Side chain substitutions in a minibinder against a transcobalamin-like domain

The surface this binder covered was a stretch of beta strands and their flanking loops, with aromatic and aliphatic side chains lying among acidic ones. It belongs to a transcobalamin-like C-terminal domain-containing protein from Bacillaceae, and the 63-residue minibinder met it with two helices and the loops leading into them. All the structures and outcomes here were predicted by a model, and none came from an experiment.

Target sequence: MKKWLFSFLVVLVMLTGCANDGEGASSEVTDPIDVDIIISLDNDAERLVDETLTVNDGANLLEVLTDEYDIEKTADGFIQSIEGHAQTSSAFWLFDVNGAPSEVGAGDVELSDGDDIHFDLHEYEG

Starting binder: QKKSSSFNKDDPNYWDEQVEEYHEYYQEYLKLVKELGLDPEDYPMPNSPIALKKIVEELKAKQ

Folding the sequences together gives this model.
């Protein structure tokens, strides 16, 4: 009954009365935004990812990451591994939003246009 | 290069300071969950030292 992923496709087709090829997917993005993603190791010594993604305004950060990258996480959204690099008892995946540590977990971050997201795996060394 | 009393991304030790603070609160979290007999699933770990600190301070208020 609900066949309707083609809702996106149908809306694309309506827009191809005025629009092109790839805009179908983005025309169902009601308010597209760009966010910058950096995923790095060892205090930004090596960047695994440094790219811009186009997503829906207000998209959930954890969902975006899980769709784009190889993420292992708990059911509650605690990220354990990104791109095959896992946390240990003394090395942690931590992230910031716009140059400041997030006040919430990744699963509670709603993205806005121009957001800078940076994840870094770093070892605690006493 | 400007330093502040909080996390400053211009600081070459920015992530070092984050992970140092995270590790400190992580140790307290483990201790409090055990001592209070809590279910960790009710207080899930976040990937941020600020968010973890809030959880630890909430748990300390329960002691």
């Amino acid at each position: 009954m609900k066949k309707w992923l083609f809702s996106f496709l149908v809306v694309l087709v309506m827009l191809t009365g005025c629009a092109n090829d790839g805009e179908g997917a983005s025309s169902e993005v009601t308010d597209p935004i760009d966010v910058d993603i950096i995923i790095s190791l060892d205090n930004d010594a090596e960047r695994l990812v440094d790219e811009t993604l186009t997503v829906n305004d207000g998209a959930n950060l954890l969902e975006v990451l899980t769709d784009e990258y190889d993420i292992e996480k708990t059911a509650d959204g605690f990220i354990q591994s990104i791109e095959g690099h896992a946390q240990t008892s003394s090395a942690f995946w931590l992230f910031d939003v716009n140059g400041a540590p997030s006040e919430v977990g990744a699963g509670d971050v709603e993205l806005s246009d121009g957001d800078d997201i940076h994840f870094d795996l770093h070892e605690y060394e006493g | 290069q400007k330093k502040s009393s909080s996390f400053n991304k211009d600081d070459p030790n920015y992530w070092d300071e984050q992970v140092e603070e995270y590790h400190e609160y992580y140790q307290e979290y483990l201790k409090l969950v055990k001592e209070l007999g809590l279910d960790p699933e009710d207080y899930p770990m976040p990937n941020s030292p600020i968010a973890l600190k809030k959880i630890v301070e909430e748990l300390k208020a329960k002691q």

Each trial was made on the baseline, meaning the best design up to that point. Substitution positions always refer to the binder.

Trial 1, H to Y at position 23, was worth a look because it left predicted binding about where it was. In the first helix, both histidine and tyrosine lay against the target's F92 and Y124, so one ring apparently stood in for the other. The starting design remained the baseline.

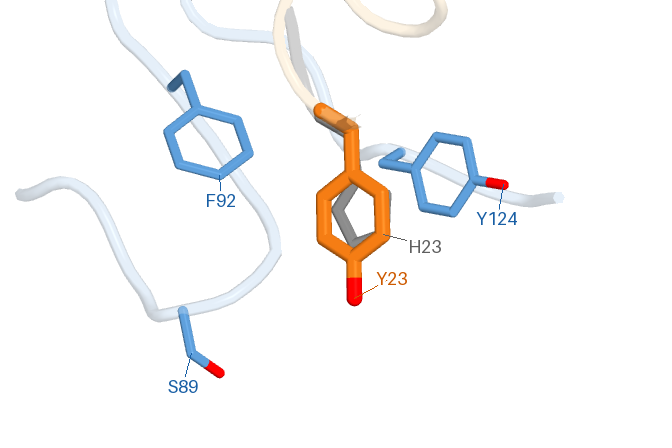
H to Y at position 23 near target S89, F92 and Y124, with the old side chain gray, the new one orange and target residues blue. Throughout, dashed lines are the polar contacts of just the one model drawn; some don't hold up in repeat predictions, and the text doesn't count them.

In trial 2, Y to L at position 14 was predicted to make a poorer binder than the baseline, and was dropped. This first-helix tyrosine had hydrogen bonded to target D96 and rested against D96 and P101. Leucine, shorter and without a hydroxyl, made no lasting contact. Binder K9 also lost its salt bridge to D96, and new hydrogen bonds elsewhere apparently did not compensate.

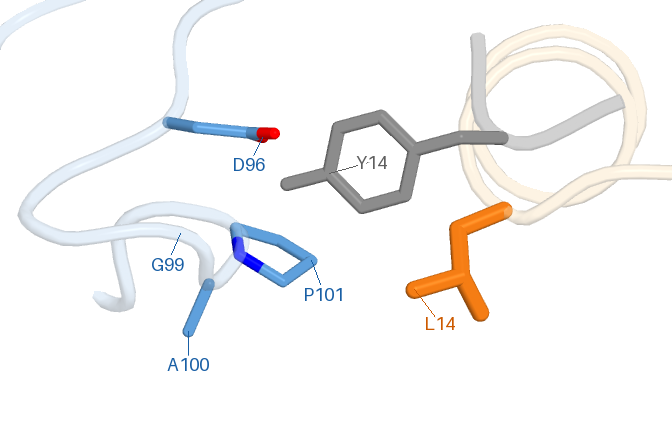
Y to L at position 14, with target D96, G99, A100 and P101.

With D to E at position 16 in trial 3, computed binding came out stronger than for the baseline. The contacts did not explain why. The longer first-helix side chain still touched target H122, but lost its hydrogen bond there and approached the like-charged target E125, while binder V19 lost contact with target F92 and E123. E16 was carried forward.

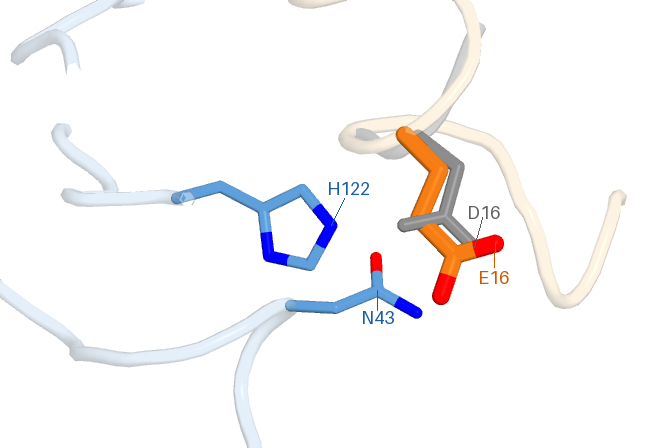
D to E at position 16, with target N43 and H122.

With I to F at position 50 applied in trial 4, binding was expected to be maintained. Both side chains reached from the second helix to target P101 and E103. Binder P49 gained contact with P101 and binder K54 a hydrogen bond to the E103 backbone, without evident benefit, so I50 stayed.

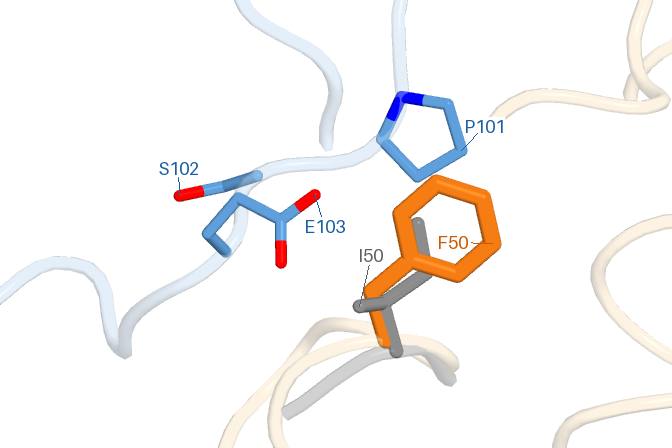
I to F at position 50, with target P101, S102 and E103.

In trial 5, the substitution of N to I at position 47 badly hurt predicted binding and was discarded. This loop asparagine had hydrogen bonded through its side chain to the backbone of target I79 and W93, and through its own backbone to that of target F95. Isoleucine touched target F78, F95, V104 and G105 but made none of those bonds, suggesting that nonpolar contact could not replace them.

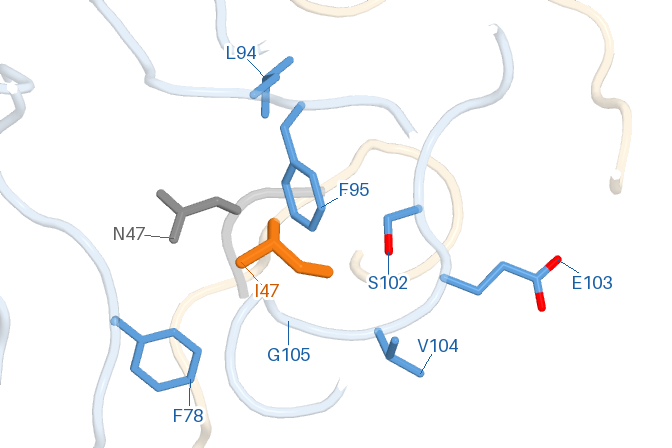
N to I at position 47, with target F78, F95, V104 and G105.

Trial 6, N to M at position 47, was informative because it impaired modelled binding, though less severely. Methionine lay against target I79, W93, F95 and F119 and kept the backbone bond to F95, which may have softened the loss. The side chain hydrogen bonds were still missing, and as with isoleucine, binder P44 and P49 came away from target D76 and L94. N47 stayed.

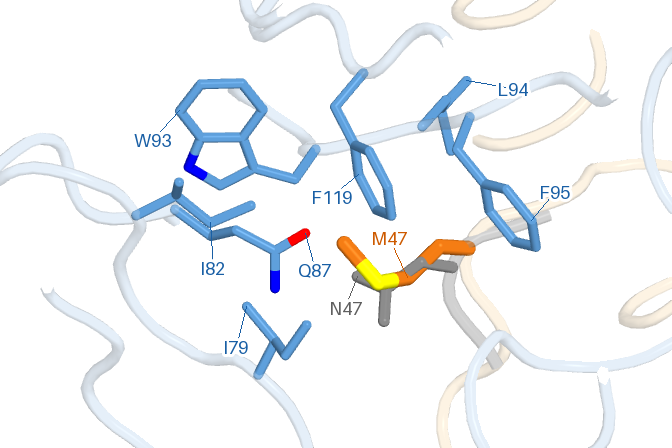
N to M at position 47, with target I79, W93, F95 and F119.

In trial 7, H to Y at position 23 with Y to M at position 26 was predicted to give a better binder than the baseline, and both were kept. The partners of these first-helix residues did not change: target F92 and Y124 for position 23, and F92 for position 26. Since Y23 alone had been neutral on the earlier baseline, flexible methionine may have fitted F92 better, but it was never tested separately.

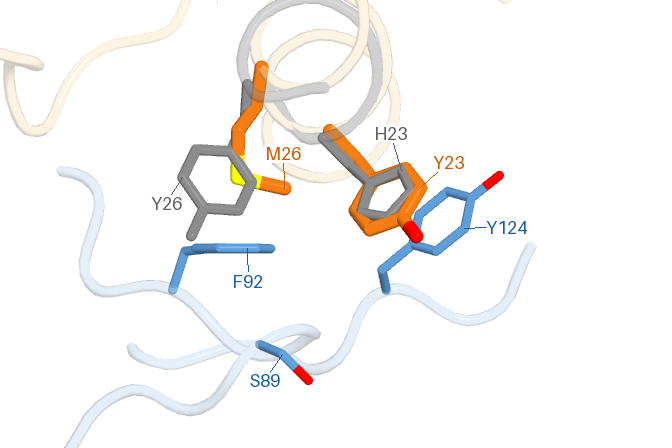
H to Y at position 23 and Y to M at position 26, with target S89, F92 and Y124.

With Y to F at position 23 in trial 8, predicted binding came out about equal to the baseline. Phenylalanine met the same target rings, F92 and Y124, so the hydroxyl seemed dispensable. Y23 remained.

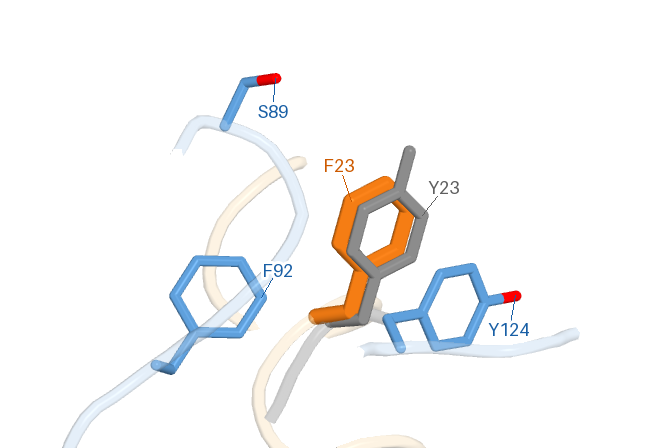
Y to F at position 23, with target S89, F92 and Y124.

With Y to W at position 14 and E to W at position 16 applied in trial 9, binding was expected to be greatly reduced. W14 still hydrogen bonded to target D96 and reached A100 and P101, but lost tyrosine's bond to the target G99 backbone. W16 left target H122 and found no stable partner, and binder P12 and W15 lost their backbone hydrogen bonds to target N43. The bulky rings may have displaced this end of the helix, although neither could be blamed alone. Neither was kept.

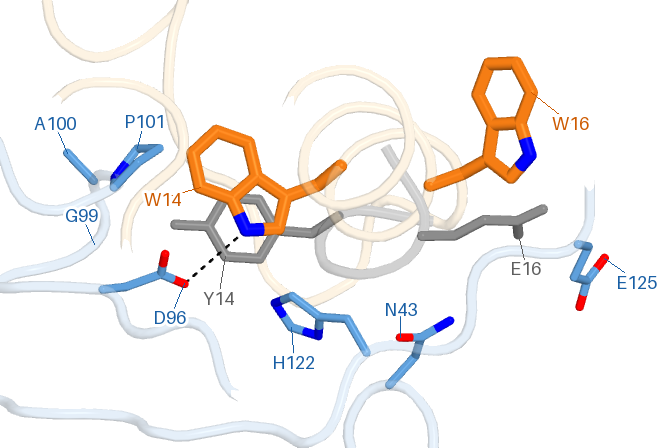
Y to W at position 14 and E to W at position 16, with target N43, D96, G99, P101 and H122.

In trial 10, combining V to I at position 19 with E to A at position 20 hurt computed binding, and the baseline stood. Midway along the first helix, I19 added target F92 to valine's partners L94, H122 and Y124, while A20 still touched Y124. However, binder W15 lost its backbone bond to target N43, and E16 left H122. Those losses may have outweighed the added contact, but which substitution caused them was unresolved.

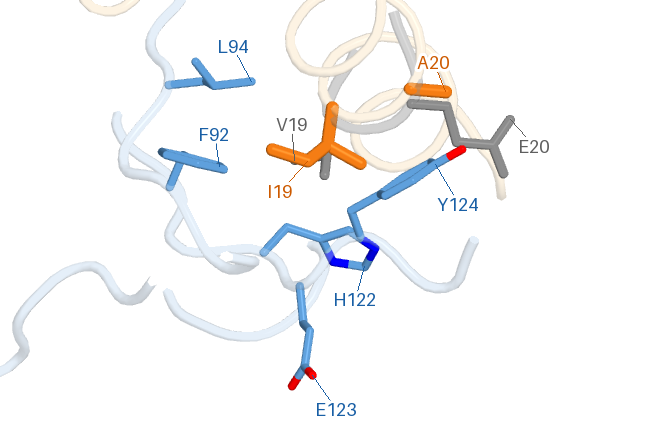
V to I at position 19 and E to A at position 20, with target F92, L94, H122 and Y124.

Trial 11, A to L at position 51, deserved a look because it impaired predicted binding. From the second helix, leucine kept alanine's contact with target V104 and also reached F78. Meanwhile binder K54 lost its salt bridge to target E103, and binder S48 and K9 lost close contact with target S102 and D96. The extra bulk may have nudged the binder out of place, and A51 stayed.

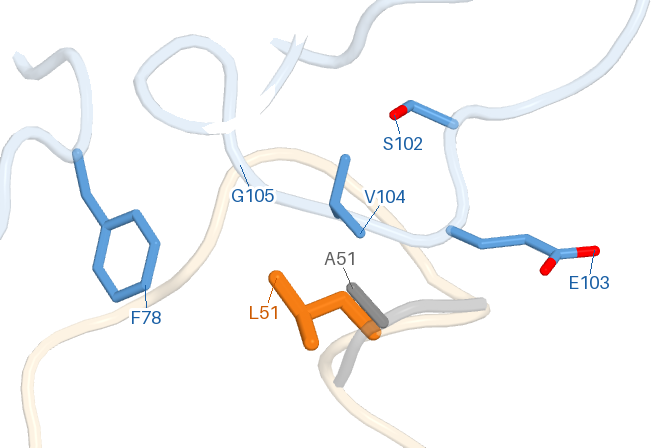
A to L at position 51, with target F78, S102, E103 and V104.

In trial 12, P to L at position 12 with Y to R at position 14 was predicted to leave a far poorer binder than the baseline, and both were dropped. The loop proline's backbone had hydrogen bonded to target N43, which leucine only grazed. R14 traded tyrosine's hydrogen bonds for a salt bridge with target D96, while binder K9 lost its own. The positive side chains may have competed for one carboxylate, though losing proline's rigidity could also have mattered.

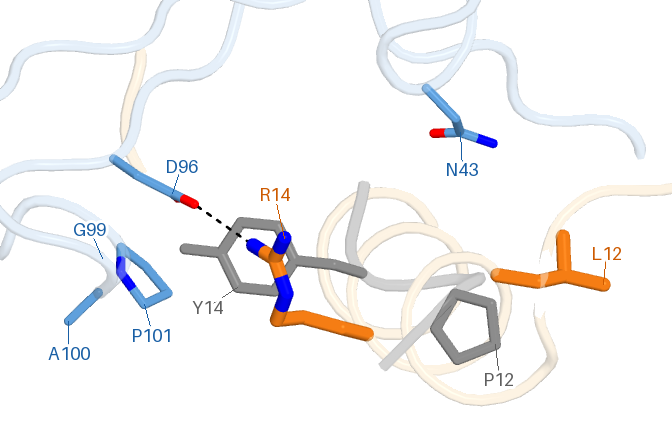
P to L at position 12 and Y to R at position 14, with target N43, D96, G99 and P101.

With S to R at position 48 in trial 13, modelled binding came out much weaker than for the baseline. Arginine kept serine's hydrogen bond to the target S102 backbone and spread over F95, V104 and G105. Yet its loop neighbours in the binder, M45 and N47, lost packing against target F78 and I79, suggesting that a long side chain crowded this loop. S48 was retained.

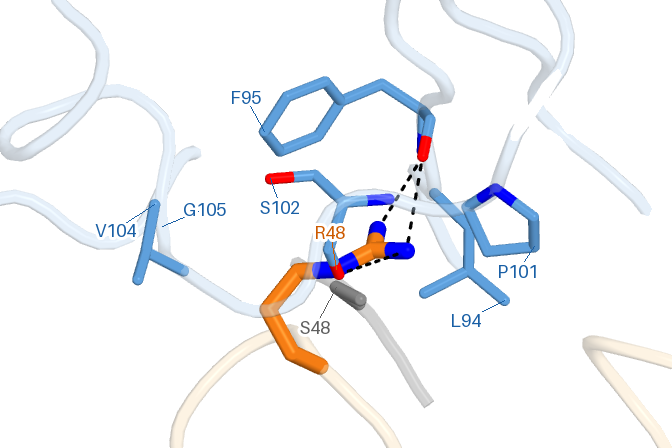
S to R at position 48, with target F95, S102, V104 and G105.

With P to Q at position 12 and P to I at position 44 applied in trial 14, expected binding was reduced. Q12 preserved the backbone bond to target N43, whereas I44 lost proline's contact with target D76. That loss or added flexibility in either loop could have been responsible. Both prolines stayed.

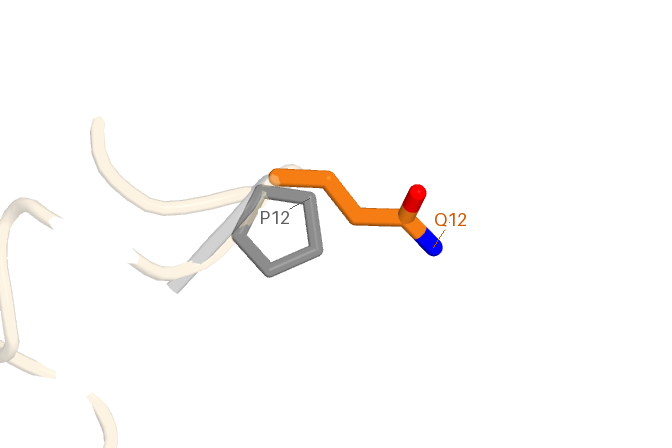
P to Q at position 12, with no target residue near enough to be drawn.

In trial 15, the substitution of Q to L at position 18 helped predicted binding and joined the baseline. Both residues leaned from the first helix onto target P101. With the partner unchanged, the likely reason was that nonpolar leucine suited the proline ring better than a polar amide did.

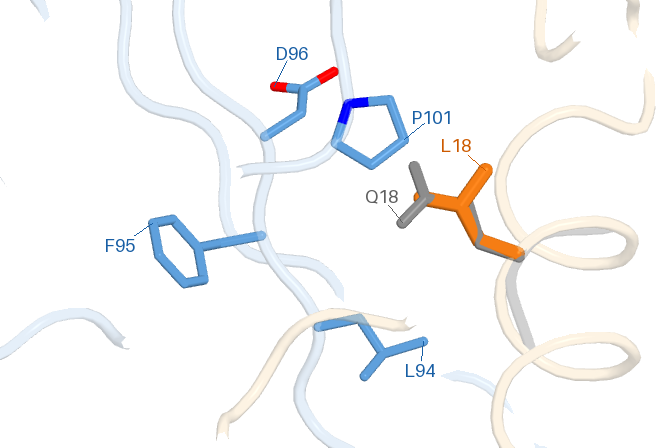
Q to L at position 18, with target L94, F95, D96 and P101.

Trial 16, E to M at position 16, was of interest because it hardly moved computed binding. Methionine kept the contact with target H122 and removed the negative charge near target E125, so that repulsion was perhaps of little consequence. E16 remained.

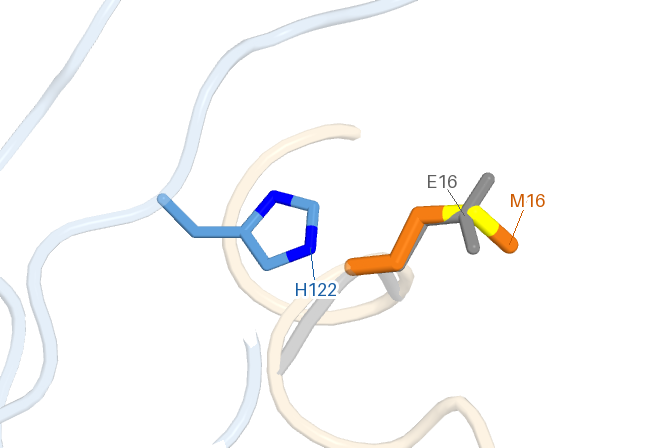
E to M at position 16, with target H122.

The best design overall came from trial 15 and carried D to E at position 16, Q to L at position 18, H to Y at position 23 and Y to M at position 26. It was predicted to bind far better than the start, with a confidently modelled interface.

Final binder: QKKSSSFNKDDPNYWEELVEEYYEYMQEYLKLVKELGLDPEDYPMPNSPIALKKIVEELKAKQ

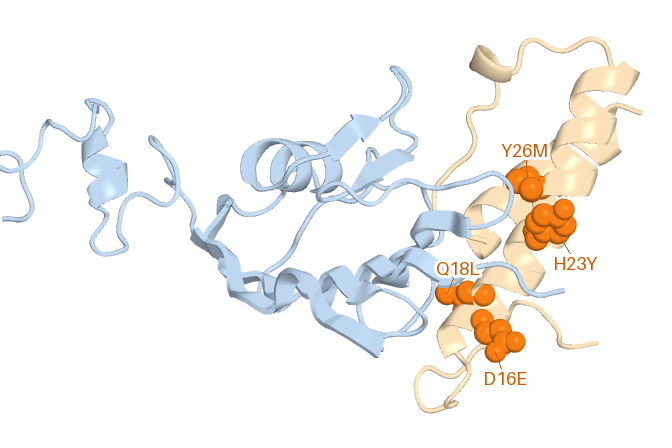
The final complex, with the target pale blue, the binder pale orange and side chains that differ from the start as orange spheres.

For this target, the predictions favored a first helix presenting a largely nonpolar face to target F92, L94, P101, H122 and Y124. That meant leucine at binder position 18, a ring at 23 (tyrosine or phenylalanine) alongside methionine at 26, and V19. Binder W15 and Y22 also lay on this surface but were never varied. Glutamate or methionine served at 16, while tyrosine was preferred at 14, where it shared target D96 with binder K9.

Further along the binder, the predictions favored asparagine at 47 to bond with the target backbone, small residues at 48 and 51, and either isoleucine or phenylalanine at 50. They disfavored nonpolar replacements at 47, bulk at 48 or 51, paired tryptophans at 14 and 16, and the combinations that removed loop prolines. Larger side chains often reached more of the target while other residues lost their hold, and predicted binding tended to fall when they did.